Review of a minibinder against an archaeal UPF0033 domain-containing protein

The target was a UPF0033 domain-containing protein from Archaea.

Target sequence: MKESPHILDVRGEKCPIPIKLLRDCIKEVPENEIIHLLSDDLESKYDIPALLLRLKMPPAEIQSKEFGLLFIIVNRKV

Starting binder sequence: HNISRREARRFIRQLQRVLGQVEDLLEEYENDPRLESAVDALFIFQRYLRRMIRVIRRDPNAVHRYRESLRNMQQFIRDLNREIARLQ

Modelled complex:
């Protein structure tokens, strides 16, 4: 059975709010499930990868969207 | 409105003071397991503050983009210092 990704919408927010909310989401979402983070802050393209690297998680796939950036995050350690 | 070079230099000095606070907190607390979440944020702040300084030096008007983030970092550091005081 395929599970839906967990949506974390941080559009409209600036540092450090997206970082805090992503870290909380990582603690709550089951291991190996997918988080979709939506951001419209251009700084997220630096901040989100830096957090994931620090948490020893795989790099996110980043997709450009009309609303901004979509980060596809696998909730597991490398 | 255009940010003057003098105004940009003042803002950079603020960024440098906050960066110093971040570096001091990391030096003392980066291995403290009670503060792991805050330490993660401080490492991000360090990278972001250095990036802000580089960008503003080339484009003073970038100050407009960074004011809110700087205020948020300053509040975070104030809250963190209160938390540290409670742990003593």
């Amino acid at each position: 059975m395929k599970e839906s990704p967990h949506i974390l919408d941080v559009r409209g927010e600036k540092c450090p709010i997206p970082i805090k909310l992503l870290r909380d989401c990582i603690k709550e979402v089951p291991e190996n499930e997918i988080i979709h983070l939506l951001s419209d802050d251009l700084e997220s393209k630096y901040d989100i990868p830096a957090l994931l690297l620090r948490l020893k998680m795989p790099p996110a796939e980043i997709q450009s969207k009309e609303f901004g950036l979509l980060f596809i995050i696998v909730n597991r350690k490398v | 409105h255009n940010i003057s070079r003098r105004e940009a230099r003042r803002f950079i000095r603020q960024l440098q003071r906050v960066l110093g606070q971040v570096e001091d907190l990391l030096e003392e607390y980066e291995n403290d397991p009670r503060l792991e979440s805050a330490v993660d944020a401080l490492f991000i702040f360090q990278r972001y503050l250095r990036r802000m300084i580089r960008v503003i030096r080339r484009d003073p008007n970038a100050v407009h983009r960074y004011r809110e983030s700087l205020r948020n970092m300053q509040q975070f550091i104030r809250d963190l210092n209160r938390e540290i005081a409670r742990l003593q």

All structures and binding outcomes described here were predicted by computation, and none was measured.

Step 1. The starting binder, serving as the first template, received four substitutions: Glu36 to Trp, Glu68 to Asp, Ser69 to Leu and Asn72 to Tyr. Glu36 had grazed target Arg23. The other three, on binder helix 3, had faced the target's Lys14–Cys15–Pro16 loop, where Asn72 hydrogen-bonded to the Cys15 backbone. The variant ranked far worse and was dropped. It could not be placed reliably on the target. Larger side chains may have crowded the loop, but no single substitution could be blamed.

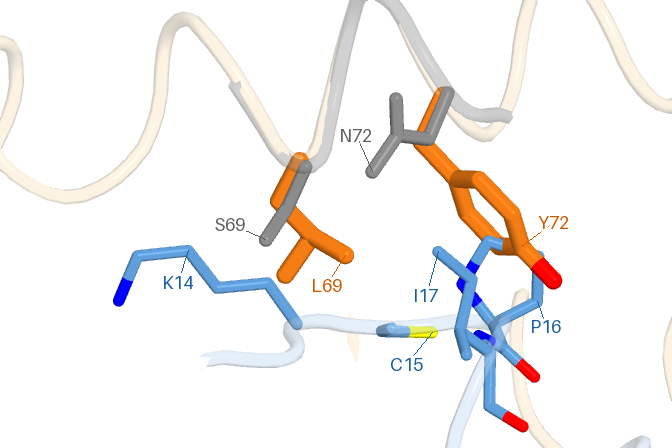
Asn72 to Tyr and Ser69 to Leu laid onto the template's pose, with old side chains gray, new ones orange, and target Lys14, Cys15, Pro16 and Ile17 blue. In every panel, a dashed line is a polar contact in that particular model; a bond that most other predictions lack is treated as absent in the text.

Step 2. Asp40 to Glu lengthened an acidic side chain on binder helix 2 that had formed salt bridges with target Arg23 and Arg54. This scored far below the template. Glu40 kept its pairing with Arg23 but lost Arg54, while binder Tyr66 gained a hydrogen bond to target Glu43. Since the charge was unchanged, the likely cause was geometry: the shorter aspartate held its carboxylate where both arginines could reach it.

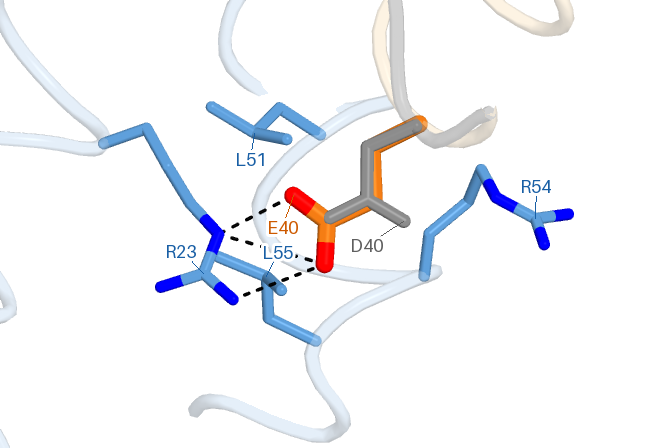
Asp40 to Glu, with target Arg23, Leu51, Arg54 and Leu55.

Step 3. Ser69 to Asn altered a helix 3 residue that had only brushed target Lys14 and Cys15. The substitution was predicted to impair binding and was not kept. Asn69 hydrogen-bonded to the Cys15 backbone, but binder Asn72 lost its own bond there and binder Phe45 lost contact with Cys15. The larger amide may have shifted the fit along the loop, at a cost that new contacts with target Pro16 and Lys20 did not repay.

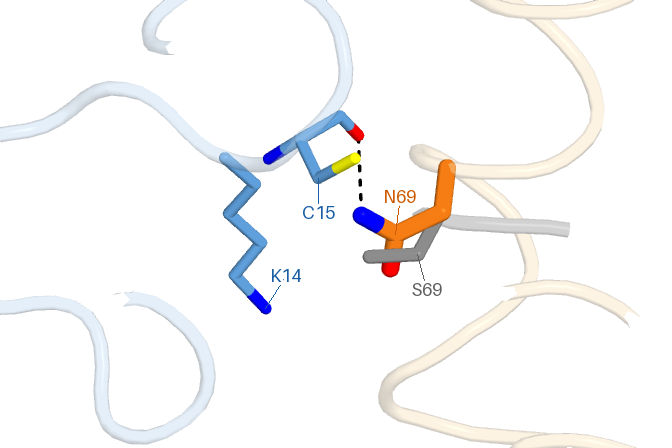
Ser69 to Asn beside target Lys14 and Cys15.

Step 4. Ala41 to Val enlarged a helix 2 residue that had made no lasting contact with the target. The variant ranked better and became the template. Val41 rested against target Ile19 and Arg23, probably filling space that alanine had left open. Binder Asp40 and Asn72 also reached target Leu55 and Ile17, respectively, and the hydrogen bond to the target's Cys15 backbone passed from Asn72 to binder Ser69.

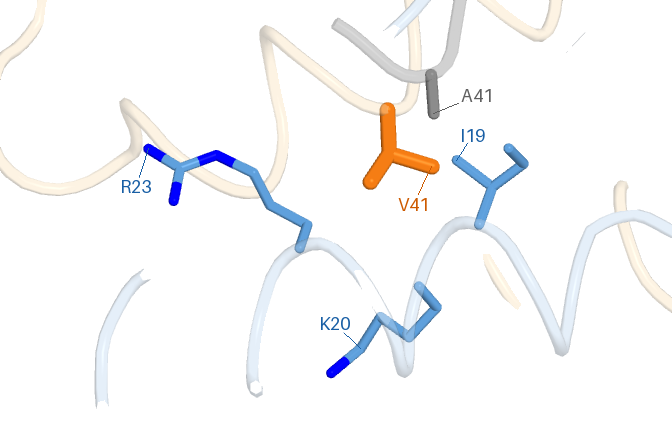
Ala41 to Val, with target Ile19, Lys20 and Arg23.

Step 5. Ile44 to Met, Arg47 to Glu, Asn72 to Asp and Phe76 to Tyr were made together. Ile44 had sat among target Ile19, Asp47, Ala50 and Leu51. Binder Arg47 had touched target Ala50, Asn72 had met target Pro16 and Ile17, and Phe76 had met target Lys20. The set scored about level with the template, which was retained. Met44, Asp72 and Tyr76 kept their predecessors' partners, while Glu47 lost contact, as did binder Val41 with target Ile19 and binder Glu68 with target Lys14. Methionine plausibly supplied the same nonpolar bulk as isoleucine.

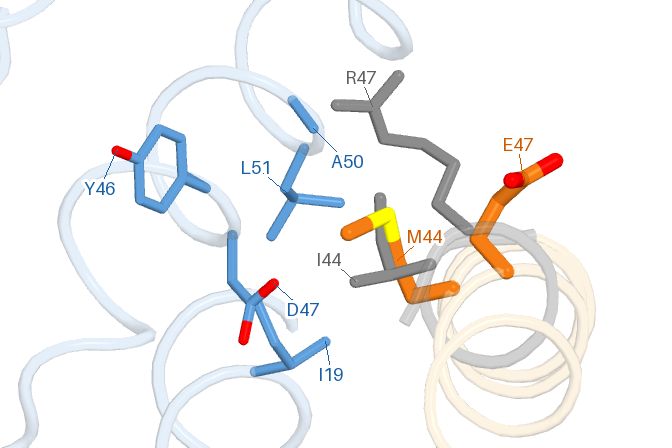
Ile44 to Met and Arg47 to Glu, with target Ile19, Tyr46, Asp47, Ala50 and Leu51.

Step 6. Phe76 to Gly removed a helix 3 ring that had lain against target Lys20. Predicted binding was essentially unchanged, and the template kept its phenylalanine. Gly76 made no persistent contact with the target, which suggested that the ring's contact with the flexible lysine contributed little.

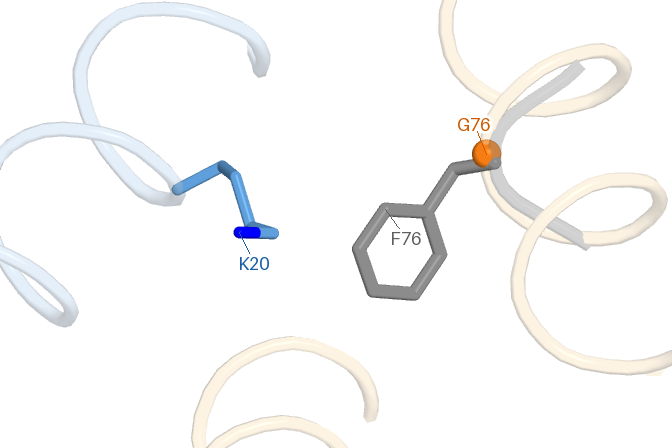
Phe76 to Gly beside target Lys20.

Step 7. Ser37 to Tyr placed an aromatic ring on helix 2 where serine had touched target Arg23. It scored below the template and was set aside. Tyr37 reached target Lys20 as well as Arg23, and contacts with target Cys15 returned. However, binder Val41 lost target Ile19 and Arg23, and binder Asp40 lost target Leu55. The bulky ring seemed to make its contacts at the expense of its neighbours' packing.

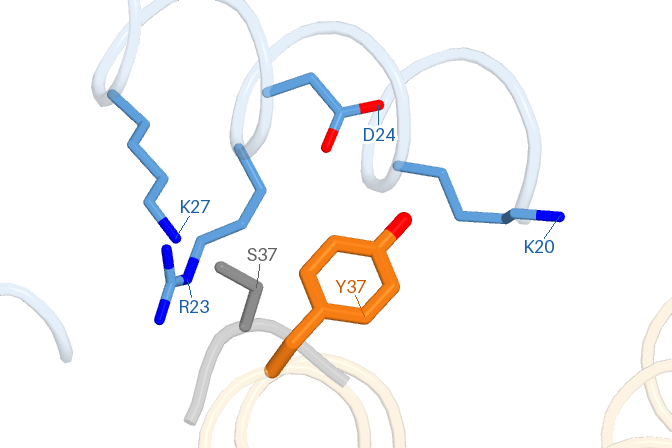
Ser37 to Tyr, with target Lys20, Arg23, Asp24 and Lys27.

Step 8. Val41 to Ala, Phe43 to Leu, Ile44 to Thr and Tyr48 to Asn were combined on helix 2. On the target, Val41 had contacted Ile19 and Arg23, Phe43 had contacted Arg54, Ile44 had covered the patch around Ile19 and Leu51, and Tyr48 had met Cys15 and Glu43. The combination was predicted to be severely damaging, and no dependable bound arrangement emerged. Losing so much nonpolar surface from one face was a likely cause, though the individual effects could not be separated.

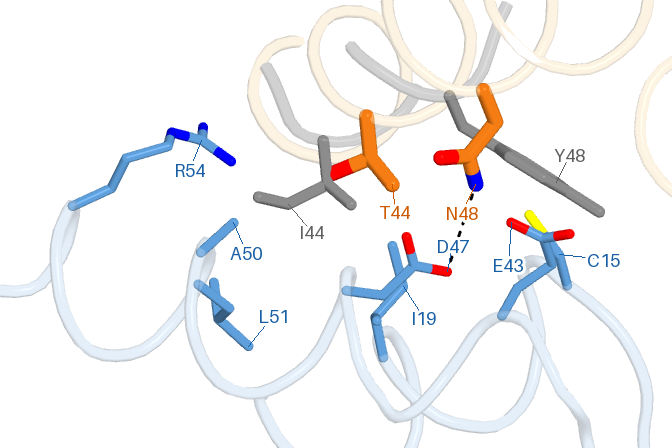
Ile44 to Thr and Tyr48 to Asn, with target residues including Cys15, Ile19, Glu43, Asp47 and Leu51.

Step 9. Phe45 to Arg introduced a charge on helix 2 where the ring had rested on target Pro16. The variant ranked far worse than the template. Arg45 touched target Cys15, Pro16 and Ile19 and formed salt bridges with target Glu43 and Asp47, while binder Glu36 paired with target Arg23 and Lys27. Binder Asp40, Val41 and Ile44 each lost some packing. The new ion pairs probably could not offset that disturbance and the cost of burying a charge in partly nonpolar surroundings.

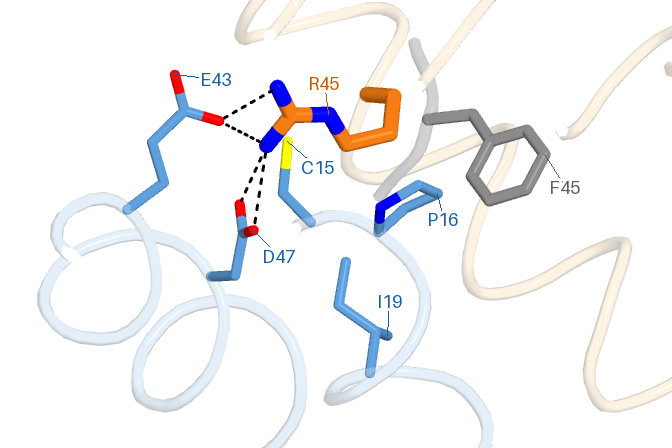
Phe45 to Arg, with target Cys15, Pro16, Ile19, Glu43 and Asp47.

Step 10. Tyr48 to Ala trimmed a helix 2 side chain that had leaned on target Cys15 and Glu43. This was predicted to improve binding and was carried forward. Ala48 only skimmed target Cys15 and Asp47, but binder Met52 and Ser69 now packed against Cys15, and binder Asn72 regained its hydrogen bond to that residue's backbone. The tyrosine had apparently kept its neighbours from settling against the loop.

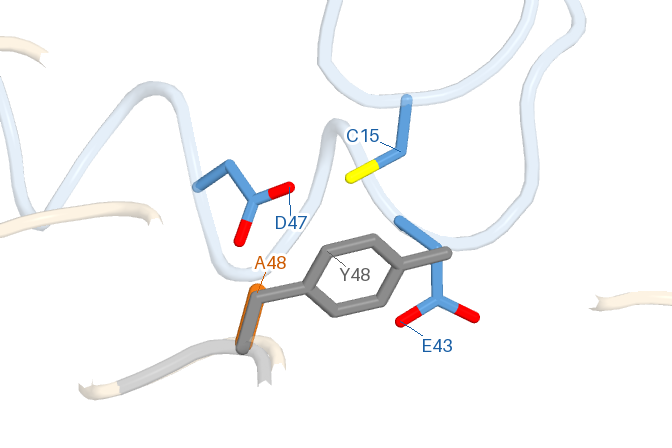
Tyr48 to Ala, with target Cys15, Glu43 and Asp47.

Step 11. Asp40 to Ser replaced the carboxylate that had bridged target Arg23 and Arg54, on a residue that also touched target Leu55. The result scored far below the template. Ser40 offered only a hydrogen bond to Arg23. Taken with step 2, this implied that the site needed both a negative charge and the particular reach of aspartate.

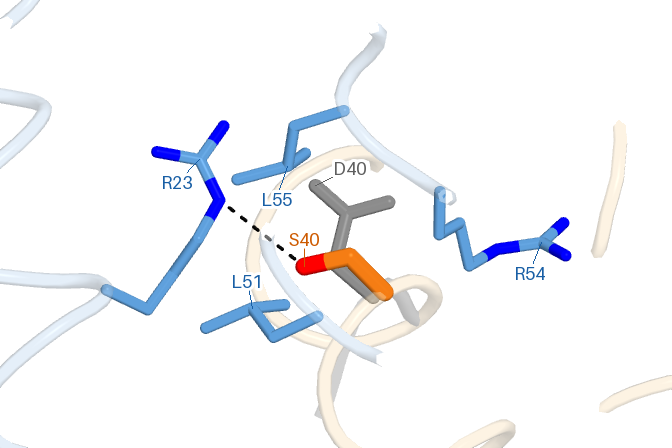
Asp40 to Ser, with target Arg23, Leu51, Arg54 and Leu55.

Step 12. Asn72 to Gln extended the amide that had bonded to the target's Cys15 backbone and touched its Pro16 and Ile17. The substitution was predicted to be tolerated, with no gain, and was not adopted. Gln72 stayed against Pro16 and Ile17 without the hydrogen bond, and binder Glu68 and Ser69 lost packing on the loop. That bond therefore appeared dispensable, perhaps because Ser69 also bonded to the Cys15 backbone.

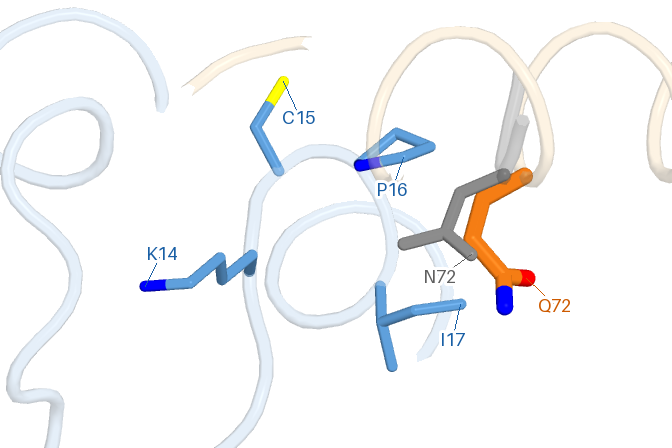
Asn72 to Gln, with target Lys14, Cys15, Pro16 and Ile17.

Step 13. Ser37 to Gln, Phe45 to Met, Glu68 to Gln and Arg82 to Ala were made together. The first three had touched target Arg23, Pro16 and Lys14, respectively, while Arg82 had no regular partner on the target. The variant scored above the template and replaced it. Gln37 kept Arg23, reached target Lys27 and hydrogen-bonded to target Asp24, while Met45 and Gln68 kept the existing contacts. Nearby packing shifted, with binder Val41 trading target Arg23 for Lys20 and binder Met52 reaching target Glu43. The gain could not be assigned to any one substitution.

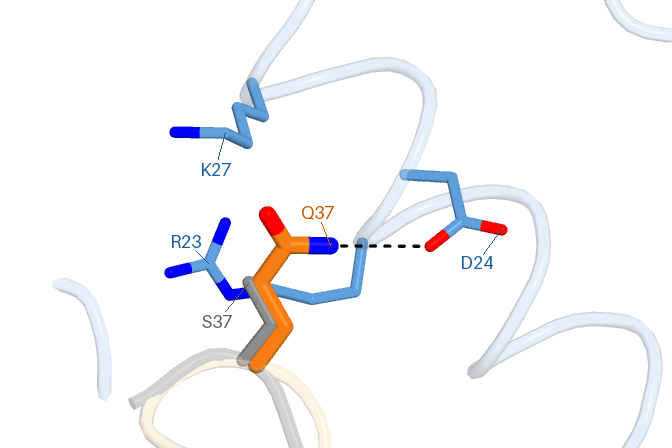
Ser37 to Gln, with target Arg23, Asp24 and Lys27.

Step 14. Helix 2 received Asp40 to His, Ile44 to Thr, Met45 to Val and Arg47 to Glu. In that order, the old residues had engaged the target's arginine pair, its Ile19–Leu51 patch, its Pro16 and its Ala50. Binding was predicted to be greatly impaired, and the binder's position was left uncertain. Removal of the Asp40 charge was a plausible contributor, as was the smaller, more polar residue at position 44.

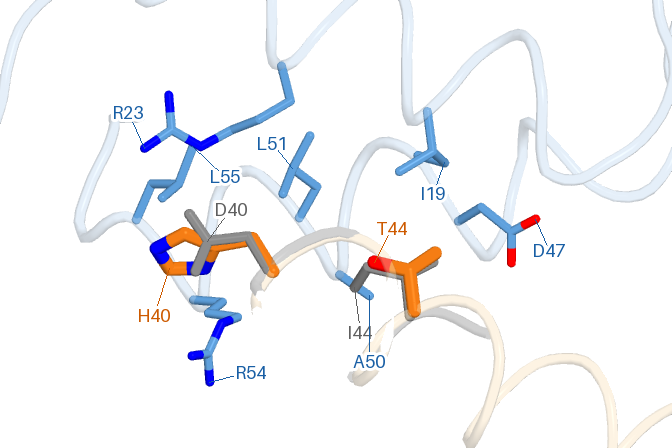
Ile44 to Thr and Asp40 to His laid onto the template's pose, with target residues including Ile19, Arg23, Leu51 and Arg54.

Step 15. Gln37 to Thr shortened the side chain that had lain along target Arg23 and Lys27 and bonded to target Asp24. The two designs ranked about equally, so Gln37 stayed. Thr37 touched only Arg23. The extra contacts of glutamine thus seemed to matter little, which cautioned against crediting them for step 13.

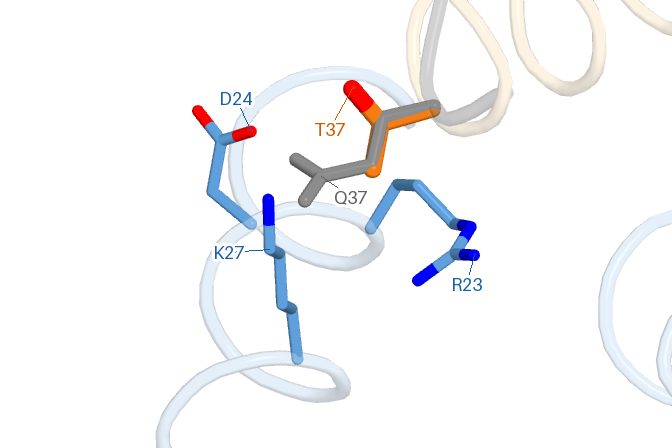
Gln37 to Thr, with target Arg23, Asp24 and Lys27.

Step 16. Ala48 to Ser added a hydroxyl to a residue in faint contact with target Cys15 and Asp47. It scored on a par with the template and was not taken up. Ser48 hydrogen-bonded to target Asp47, while binder Ser69 lost its bond to the Cys15 backbone. Small size appeared to count for more at position 48 than polarity did.

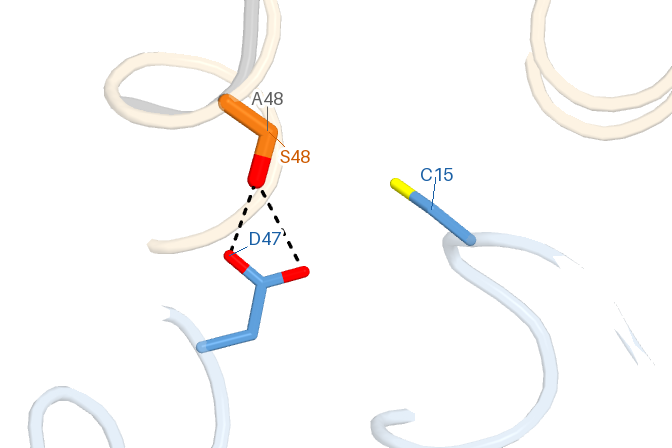
Ala48 to Ser beside target Cys15 and Asp47.

Step 17. Asp40 to Arg, Arg47 to Ile, Arg51 to Ser and Arg65 to Pro came as a set. Asp40 had paired with the target's arginines, and Arg47 had touched target Ala50. Arg51 had formed salt bridges with target Glu43 and Asp47 while lying against target Tyr46, and Arg65 had grazed target Leu42. The variant ranked far worse, with no trustworthy model of the complex. Likely contributors, none of them isolated, were a positive charge facing the arginines, the loss of the Arg51 ion pairs and a proline in helix 3.

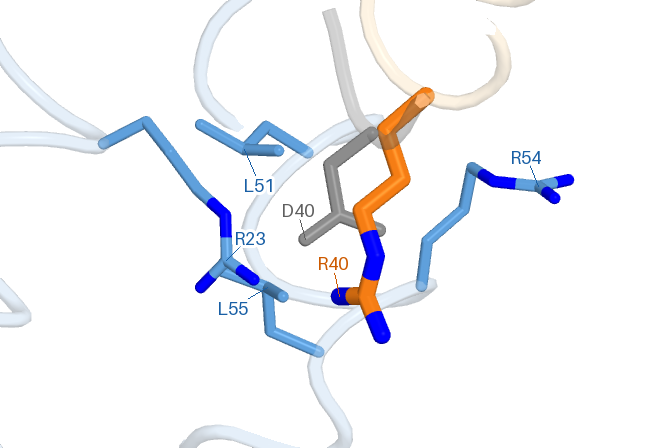
Asp40 to Arg, with target Arg23, Leu51, Arg54 and Leu55.

Step 18. Glu36 to Gln, Asp40 to Thr, Tyr66 to Arg and Phe76 to Asp spanned helices 2 and 3. Glu36 had brushed target Arg23, Asp40 had bridged target Arg23 and Arg54, Tyr66 had hydrogen-bonded to target Glu43, and Phe76 had touched target Lys20. Together they were predicted to be highly damaging. The complex was too uncertain for new contacts to be read. The outcome matched the other replacements of Asp40, although the accompanying substitutions may have added to it.

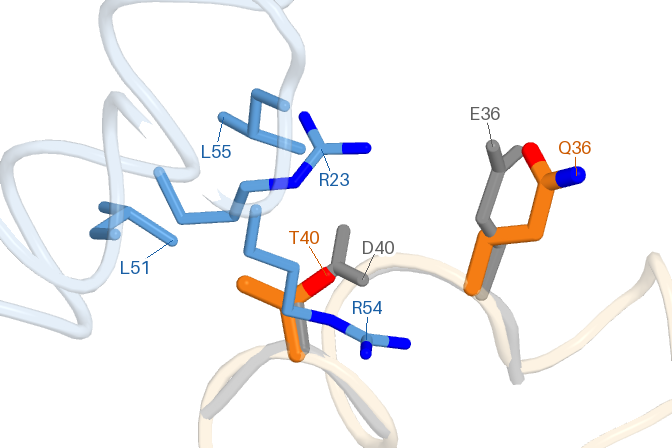
Asp40 to Thr and Glu36 to Gln laid onto the template's pose, with target Arg23, Leu51, Arg54 and Leu55.

Step 19. Phe43 to His, Leu49 to Thr, Gln68 to Glu and Glu83 to Leu were combined. Phe43 had rested on target Arg54 and Gln68 on target Lys14, while the other two had made no sustained target contact. The ranking hardly moved, and the template stood. His43 stayed against Arg54 and hydrogen-bonded to it, and binder Glu30 gained a salt bridge there. Glu68 still touched Lys14 but sat near the like charge of target Glu13. Binder Met52 lost target Glu43, and binder Ser69 lost its bond to the loop. Gains and losses may have cancelled.

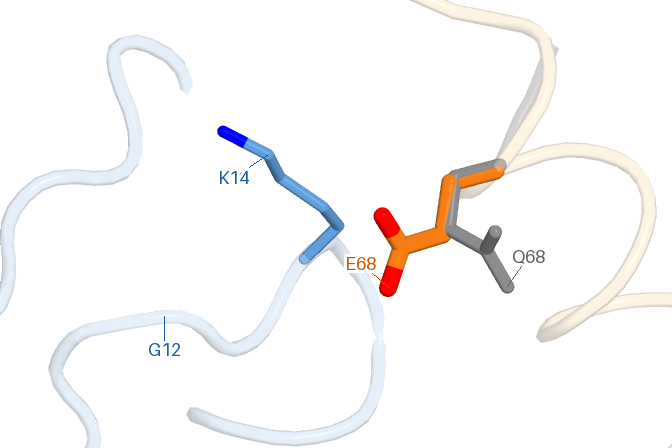
Gln68 to Glu, with target Gly12 and Lys14.

The best design overall was the template from step 13, which ranked far better than the start and had a confidently predicted interface. It carried Ser37 to Gln, Ala41 to Val, Phe45 to Met, Tyr48 to Ala, Glu68 to Gln and Arg82 to Ala.

Final binder sequence: HNISRREARRFIRQLQRVLGQVEDLLEEYENDPRLEQAVDVLFIMQRALRRMIRVIRRDPNAVHRYRQSLRNMQQFIRDLNAEIARLQ

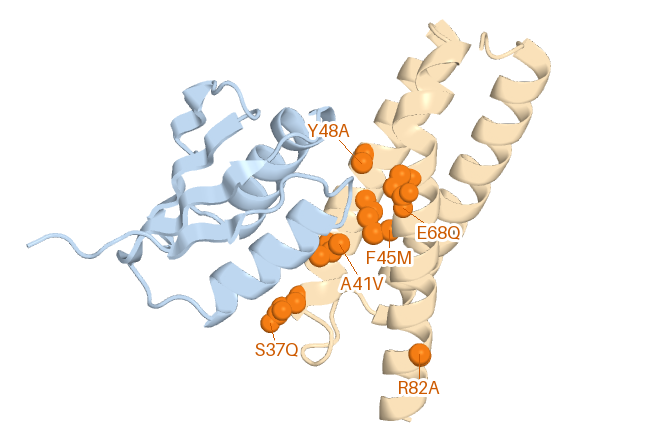
The whole final complex, with the target pale blue, the binder pale orange and side chains that differ from the start as orange spheres.

The predictions favored a binder whose helix 2 presented a nonpolar centre flanked by charges complementary to the target. The clearest preference was for Asp40 facing target Arg23 and Arg54, since every variant that replaced it ranked far worse, even with glutamate. In the centre, they favored valine at binder position 41 against target Ile19, isoleucine or methionine at 44 on the target's Ile19–Leu51 patch, and methionine or phenylalanine at 45 over target Pro16. Binder position 48 did best when small, as alanine or serine. Beyond it, binder Arg51 paired with target Glu43 and Asp47, though its contribution was never tested alone.

Helix 3 covered the target's Lys14–Pro16 loop, where serine was favored over asparagine at binder position 69. Binder positions 43, 47, 68, 72 and 76 each accepted some variation, and position 37 took glutamine or threonine about equally. The predictions disfavored tyrosine at 37 or 48, arginine at 45, and shrinking several nonpolar residues of helix 2 at once. Added hydrogen bonds or salt bridges did not reliably improve predicted binding, particularly when they came at the cost of packing around binder Asp40, Val41 and Ile44.